User: The target is a carrier domain-containing protein from Verrucomicrobiales: MPQAPITPDSVIELLTSEHILEPQEPIAPDTDLFTLGLDSMAMMQLLLQIEERFRLSVSPAEMTRDRFATAGALASFLGEKRRLAA

The starting nanobody is: EVQLVESGGGLVQPGGSLTLSCAASGFIFRLSDMAWYRQAPGKKRELVAGIYSDGSTKYMDSVKGRFTISRDNAKNSVYLQMNSLRAEDTAVYYCATLQPLLGAGGIEIFFLLWGQGTLVTVSS

Here is the predicted structure of the unmutated complex.
């Protein structure tokens, strides 16, 4: 089964379609997700959805604040993680 | 050392009630946000209810009015009171928390902790 590309837009779509964040305005790739309400509860949901949608697990050592701070950063991190798993 | 231990699962008839408990150790419980998730056979794990360190709560729509999450900071415990149980509530229920901590070089990382789960079966 071909894997969906991991891009800032696909991360943004995941965040909104799964109701992980409920922003009043569109999320840009460089929008600070923590300021938008990416709290511990939202992070737990996000991690579960990353595994389901992108078929990736993220270990604690990989879960740095800078990697989750924006959709762009998260997409770059997940894309690299997928590439190394191939 | 860092643990979440769930208890209270069992077999109950539709319309019945159960109380789940989650005992926490090895971290500062009163500052932590806590959650209950569940996973039914063949389904993905889903958030059931959450409780923030300030006591505010959230619930998935299908359990609102039937389930109540609560915490007792003196006992380092979080609870899920489940009333009016239905067959679709059958699942393994997990307690969870996400902990921020400082890693090497002062970089903030996150640590996701799960309990081992407790089985709730709702069957007539």
């Amino acid at each position: 089964m071909p894997q969906a590309p991991i891009t800032p837009d696909s991360v943004i779509e995941l965040l909104t379609s799964e109701h992980i964040l409920e922003p009043q305005e569109p999320i840009a790739p460089d929008t600070d997700l923590f300021t938008l309400g990416l709290d511990s509860m939202a992070m737990m949901q996000l991690l579960l959805q990353i595994e389901e949608r992108f078929r990736l697990s993220v270990s604690p050592a990989e879960m740095t604040r800078d990697r989750f701070a924006t959709a762009g950063a998260l997409a770059s991190f997940l894309g690299e993680k997928r590439r190394l798993a191939a | 050392e860092v643990q979440l231990v769930e208890s209270g699962g069992g077999l109950v008839q539709p319309g019945g009630s159960l109380t789940l408990s989650c005992a926490a150790s090895g971290f500062i419980f009163r500052l932590s946000d806590m959650a209950w998730y569940r996973q039914a056979p063949g389904k993905k794990r889903e958030l059931v209810a959450g409780i923030y360190s300030d006591g505010s709560t959230k619930y998935m729509d299908s359990v609102k009015g039937r389930f109540t999450i609560s915490r007792d900071n003196a006992k380092n415990s979080v609870y899920l009171q489940m009333n009016s149980l239905r067959a679709e509530d059958t699942a393994v229920y997990y307690c969870a928390t996400l902990q921020p901590l400082l890693g090497a070089g002062g970089i903030e990382i996150f640590f996701l902790l799960w309990g081992q789960g407790t089985l709730v079966t709702v069957s007539s």

How does it sit?

Reply: Every structure and effect here is predicted, and none comes from measurement. Numbering runs sequentially along each chain, not by an antibody scheme.

The binder's D33 and Y52 hydrogen-bond to target S40 and D39, respectively. Its framework residues Y37, R45, L47 and W114 cover a helical surface formed by target M44, Q45 and L48. In CDR3, L98 and F110 supply hydrophobic contacts, while E108 and F110 pair backbones with target R65 and M63.

User: What do G105S and L112F do in CDR3? G105 has no lasting contact, and L112 rests on target M44.

Reply: Predicted binding is essentially unchanged, so the start remains the working design. F112 adds target L47, while binder F111 leaves target P60.

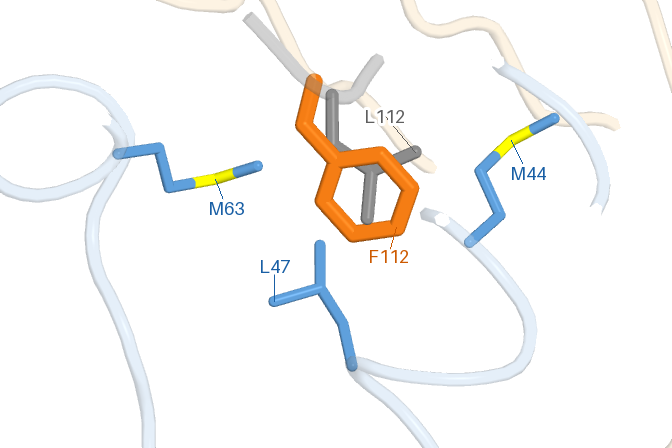
L112F beside target M44, L47 and M63, with the old side chain gray, the new one orange and target residues blue. In every panel, a dashed line is a polar contact in that particular model; the text goes by what most predictions agree on, which may be fewer bonds.

User: What about L112N with G50T, at a CDR2 glycine that grazes target M41?

Reply: This mutant is disfavored by the calculation. T50 meets target M41, and N112 meets target M44 and L47. A polar amide may suit those greasy neighbors poorly, though either change could be responsible.

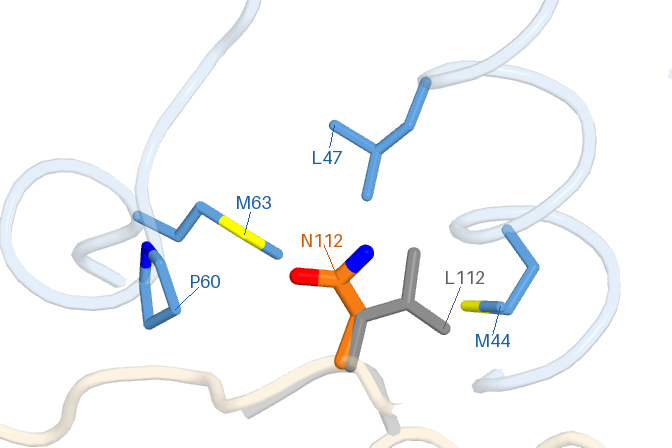
L112N beside target M44, L47, P60 and M63.

User: And D33S in CDR1 with Y52H in CDR2, replacing the hydrogen-bond partners of target S40 and D39?

Reply: Predicted binding is greatly reduced. The nanobody cannot be placed reliably, so there are no contacts to interpret. Disturbing both polar anchors at once may be the cause.

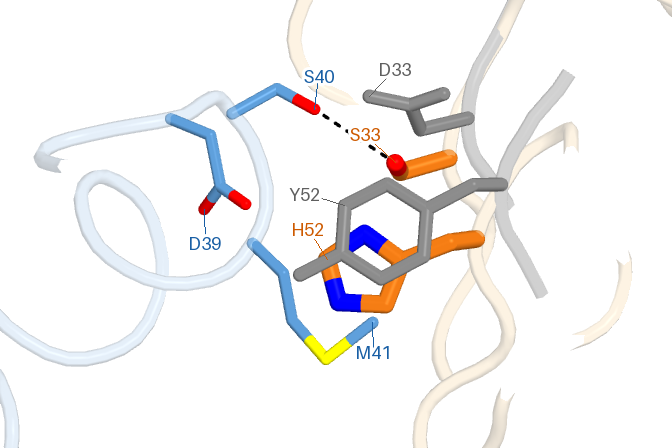
Y52H and D33S with target D39, S40 and M41.

User: What if L112, lying against target M44, undergoes L112Y alone?

Reply: Predicted binding is improved, and this becomes the working design. Y112 touches target M44, L47, S59, P60 and M63 and hydrogen-bonds to the backbone of target V58. The ring probably fills a hydrophobic recess, anchored by a hydroxyl that phenylalanine lacks.

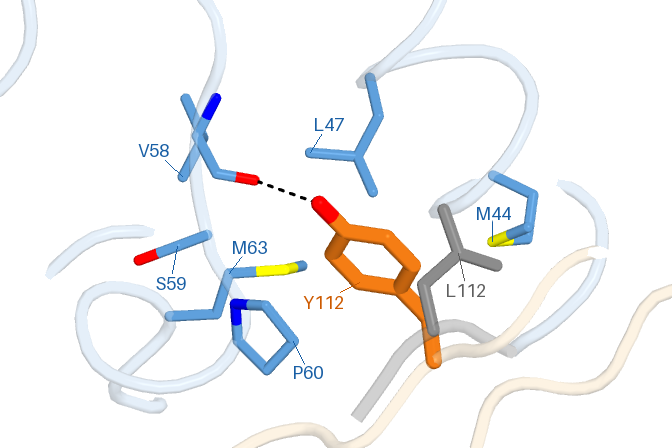
L112Y among target M44, L47, V58, S59, P60 and M63.

User: How about Y52F with I109T in CDR3? Y52 touches target D39 and M41, and I109 touches target M63 and T64.

Reply: The pair is predicted to be neutral and is not kept. F52 retains both neighbors without the hydrogen bond, and T109 retains only target M63. Binder K58 gains a salt bridge to target D39, which may compensate.

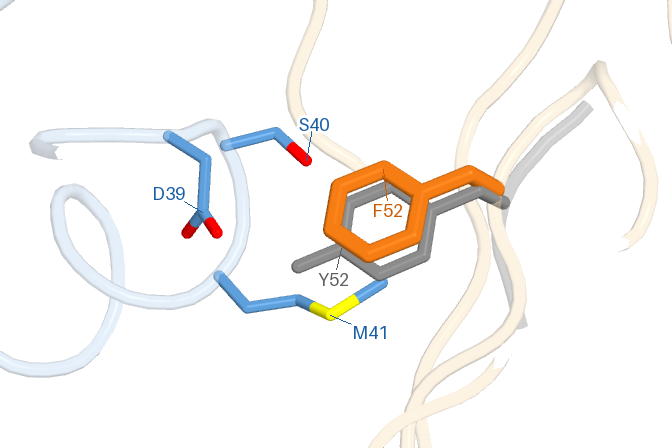
Y52F beside target D39, S40 and M41.

User: What of A96S and I109R, both in CDR3? A96 brushes target M44, and I109 lies against target M63 and T64.

Reply: They are predicted to be beneficial, and both join the working design. S96 still only brushes M44, and R109 keeps T64. The contacts do not explain the gain, and neither change can be credited alone.

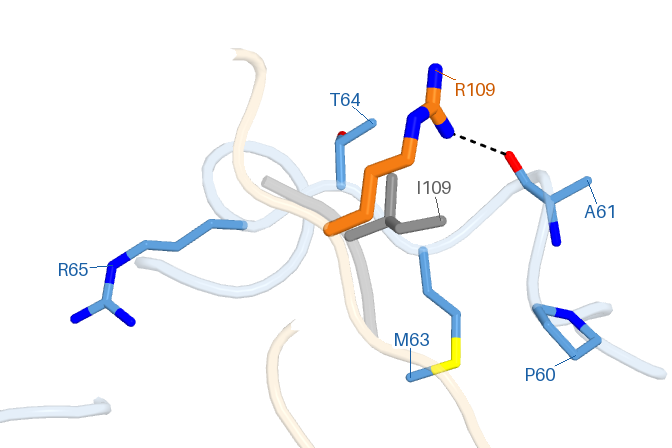
I109R near target P60, A61, M63, T64 and R65.

User: And S32A in CDR1 with G105S? Neither original residue has a persistent target contact.

Reply: Predicted binding is about unchanged, and the working design stays. Neither replacement engages the target either, which likely explains it.

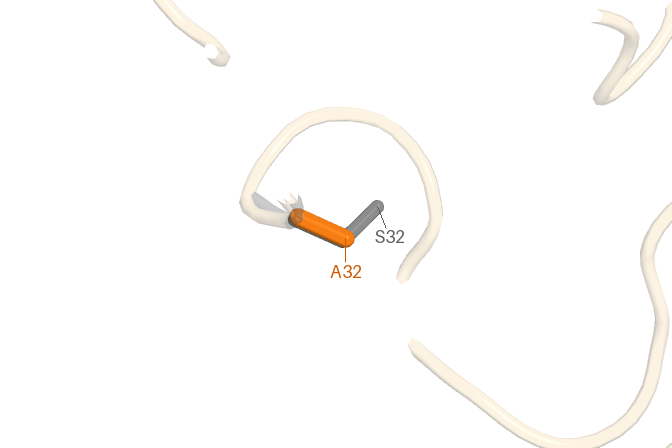
S32A, with no target residue near enough to draw.

User: What happens with Y52N and R109W? Y52 contacts target D39 and M41, and R109 contacts target T64.

Reply: The mutant is predicted to be deleterious. N52 loses D39 and scarcely reaches M41, perhaps because it is too short. W109 keeps T64, but binder E108 loses its salt bridge to target R65, so either site may contribute.

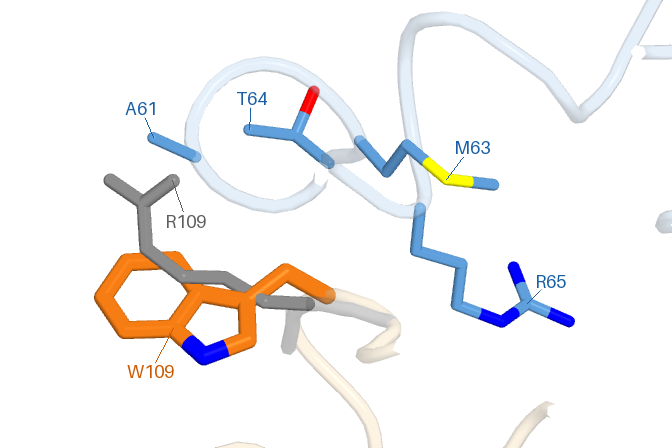
R109W near target A61, M63, T64 and R65.

User: What does Y112Q do? The tyrosine spans target M44, L47, S59, P60 and M63 and bonds to the V58 backbone.

Reply: It is predicted to be severely damaging. Q112 retains only target M44. Glutamine can form hydrogen bonds, but apparently cannot replace the reach and broad surface of the hydroxyl-bearing ring.

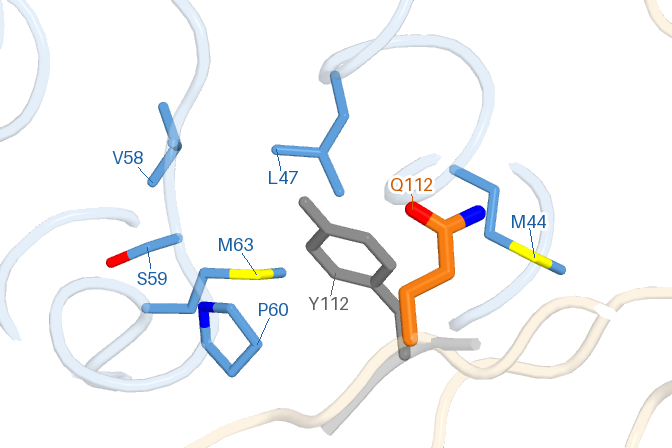
Y112Q among target M44, L47, V58, S59, P60 and M63.

User: How do S96A and R109G fare? S96 skims target M44, and R109 rests on target T64.

Reply: The calculation strongly disfavors them. A96 still skims M44, while G109 makes only glancing contact with target M63, T64 and R65. Binder E108 loses both its backbone hydrogen bond and its salt bridge to R65. Since alanine 96 also occurs in earlier working designs, a loop loosened by glycine is the likelier cause.

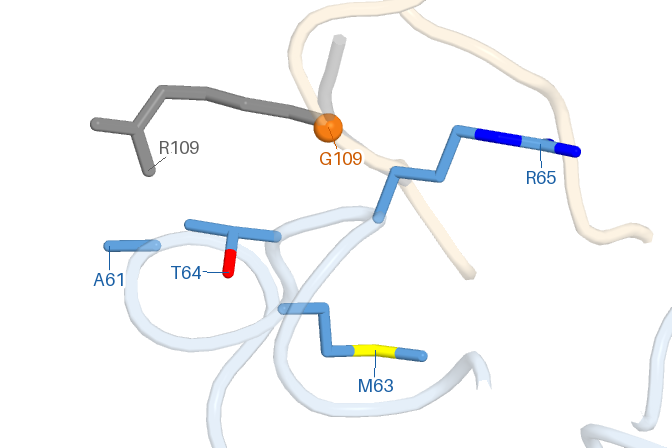
R109G near target A61, M63, T64 and R65.

User: What about I51L and Y52H in CDR2? I51 grazes target M41, while Y52 lies against it and target D39.

Reply: Predicted binding is reduced. L51 remains marginal. H52 keeps the M41 contact and the hydrogen bond to D39 but no longer sits snugly against the aspartate. The smaller ring may cover this patch less well, though I51L could also matter.

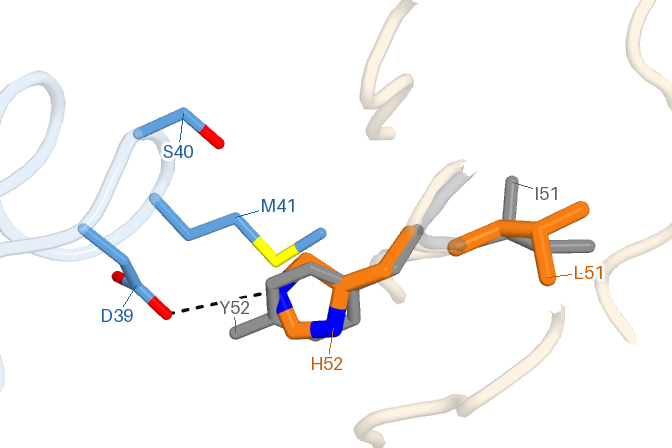
Y52H and I51L beside target D39, S40 and M41.

User: And E108D with Y112L? E108 holds target R65 by backbone and side chain, and Y112 reaches from target M44 to V58.

Reply: Together they are predicted to be highly deleterious. D108 keeps only the backbone bond, and L112 only M44. Both shorter side chains seem to fall short of their former partners.

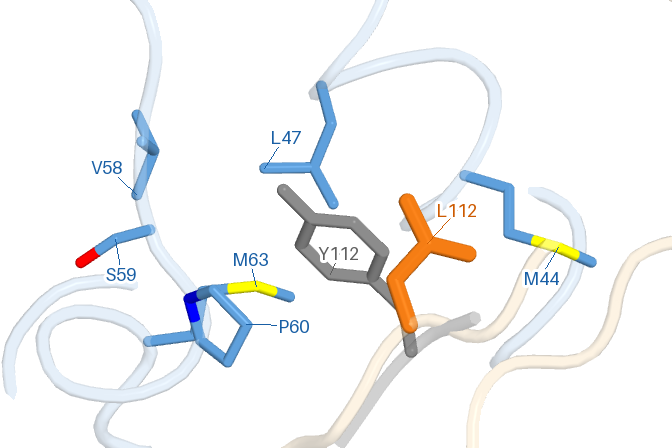
Y112L among target M44, L47, V58, S59, P60 and M63.

User: What comes of A35V in CDR1 with S96F? In the working design, A35 touches target M41 and S96 skims target M44.

Reply: This mutant is disfavored by the calculation. Both new residues contact M44, and binder R45 gains a salt bridge to target E51. However, binder Y37 comes off M44 and Y52 no longer lies against target D39. The extra bulk may displace established contacts.

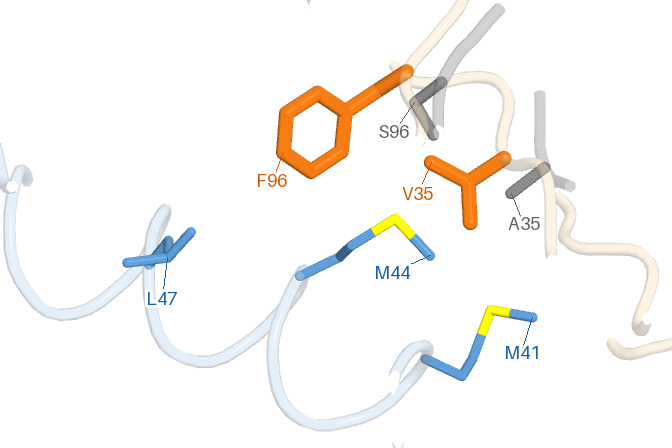
A35V and S96F beside target M41, M44 and L47.

User: Suppose R109I and Y112L restore the starting residues. R109 touches target T64, and Y112 occupies the recess by target M44 and P60.

Reply: Predicted binding is sharply reduced. I109 regains target M63, but L112 holds only M44, which binder W114 stops touching. Emptying the recess is a plausible cause, although this mutant does not separate the changes.

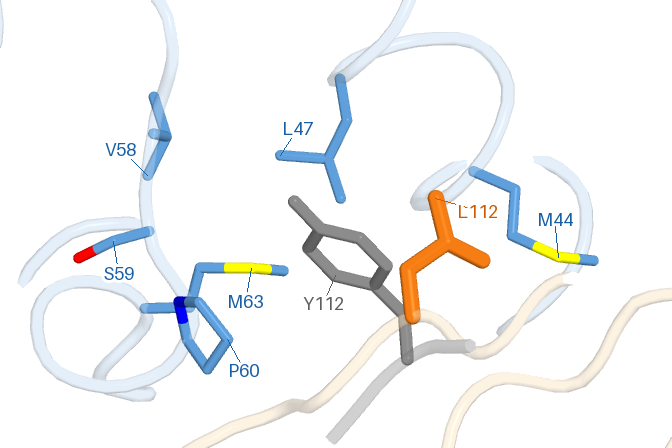
Y112L with target M44, L47, V58, S59, P60 and M63.

User: How about M34I in CDR1 with Y112I? M34 hardly reaches target M41, and Y112 sits in the recess, bonded to target V58.

Reply: The pair is predicted to be very damaging. I34 stays peripheral, while I112 keeps target M44, P60 and M63 but loses L47, S59 and the V58 bond. Hydrophobicity alone appears insufficient here.

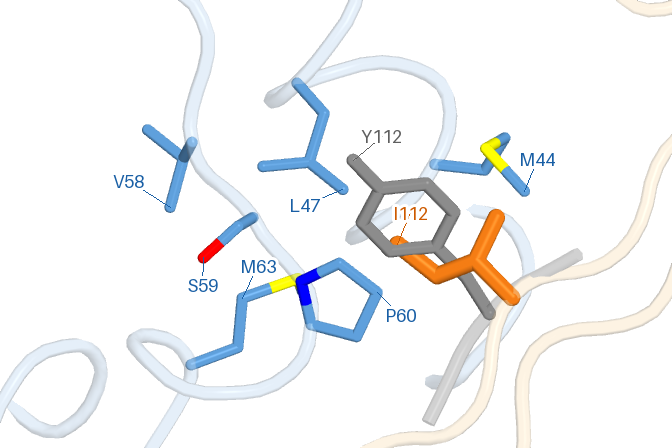
Y112I among target M44, L47, V58, S59, P60 and M63.

User: What do K58I in CDR2 and G103D in CDR3 do? K58 leans on target M41, and G103 has no stable contact.

Reply: They are predicted to be advantageous, and both enter the working design. I58 still touches M41, and D103 finds no steady partner. Isoleucine may suit the nonpolar methionine better than lysine does, but an indirect effect of D103 remains possible.

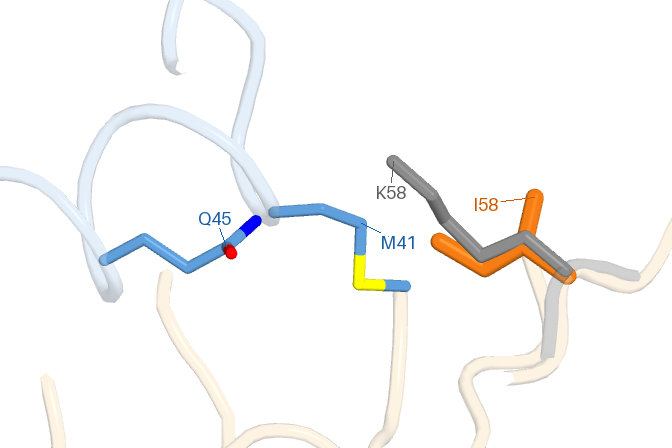
K58I beside target M41 and Q45.

User: Which design comes out best overall?

Reply: The one carrying K58I, A96S, G103D, I109R and L112Y, whose predicted binding is greatly improved over the start: EVQLVESGGGLVQPGGSLTLSCAASGFIFRLSDMAWYRQAPGKKRELVAGIYSDGSTIYMDSVKGRFTISRDNAKNSVYLQMNSLRAEDTAVYYCSTLQPLLDAGGIERFFYLWGQGTLVTVSS

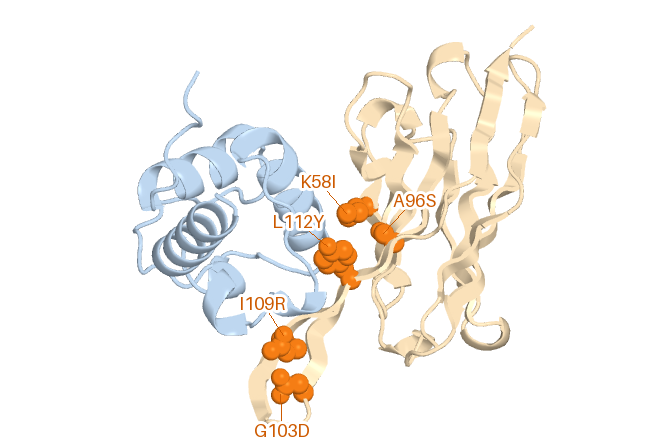
The whole final complex, with the target pale blue, the binder pale orange and side chains that differ from the start as orange spheres.

User: What does this target want from a binder?

Reply: The predictions most clearly favor tyrosine at binder 112, with its ring among target M44, L47, P60 and M63 and a hydrogen bond to the V58 backbone. They also favor a large aromatic at binder 52 against target D39 and M41, where tyrosine's hydroxyl appears dispensable.

Paired changes give less certain support to binder S96, R109 and a nonpolar I58, and to keeping E108 within reach of target R65. In the final model, R109 also hydrogen-bonds to the backbone of target A61, and binder K44 forms a salt bridge with target E18. Binder D33 anchors target S40, while binder Y37, L98, F110 and W114 provide hydrophobic contacts whose individual worth is untested.

The predictions argue against glutamine or aliphatic residues in place of binder Y112. Judging from paired changes, they also disfavor smaller polar residues at binder 52, glycine at 109, and added bulk at 35 and 96 together.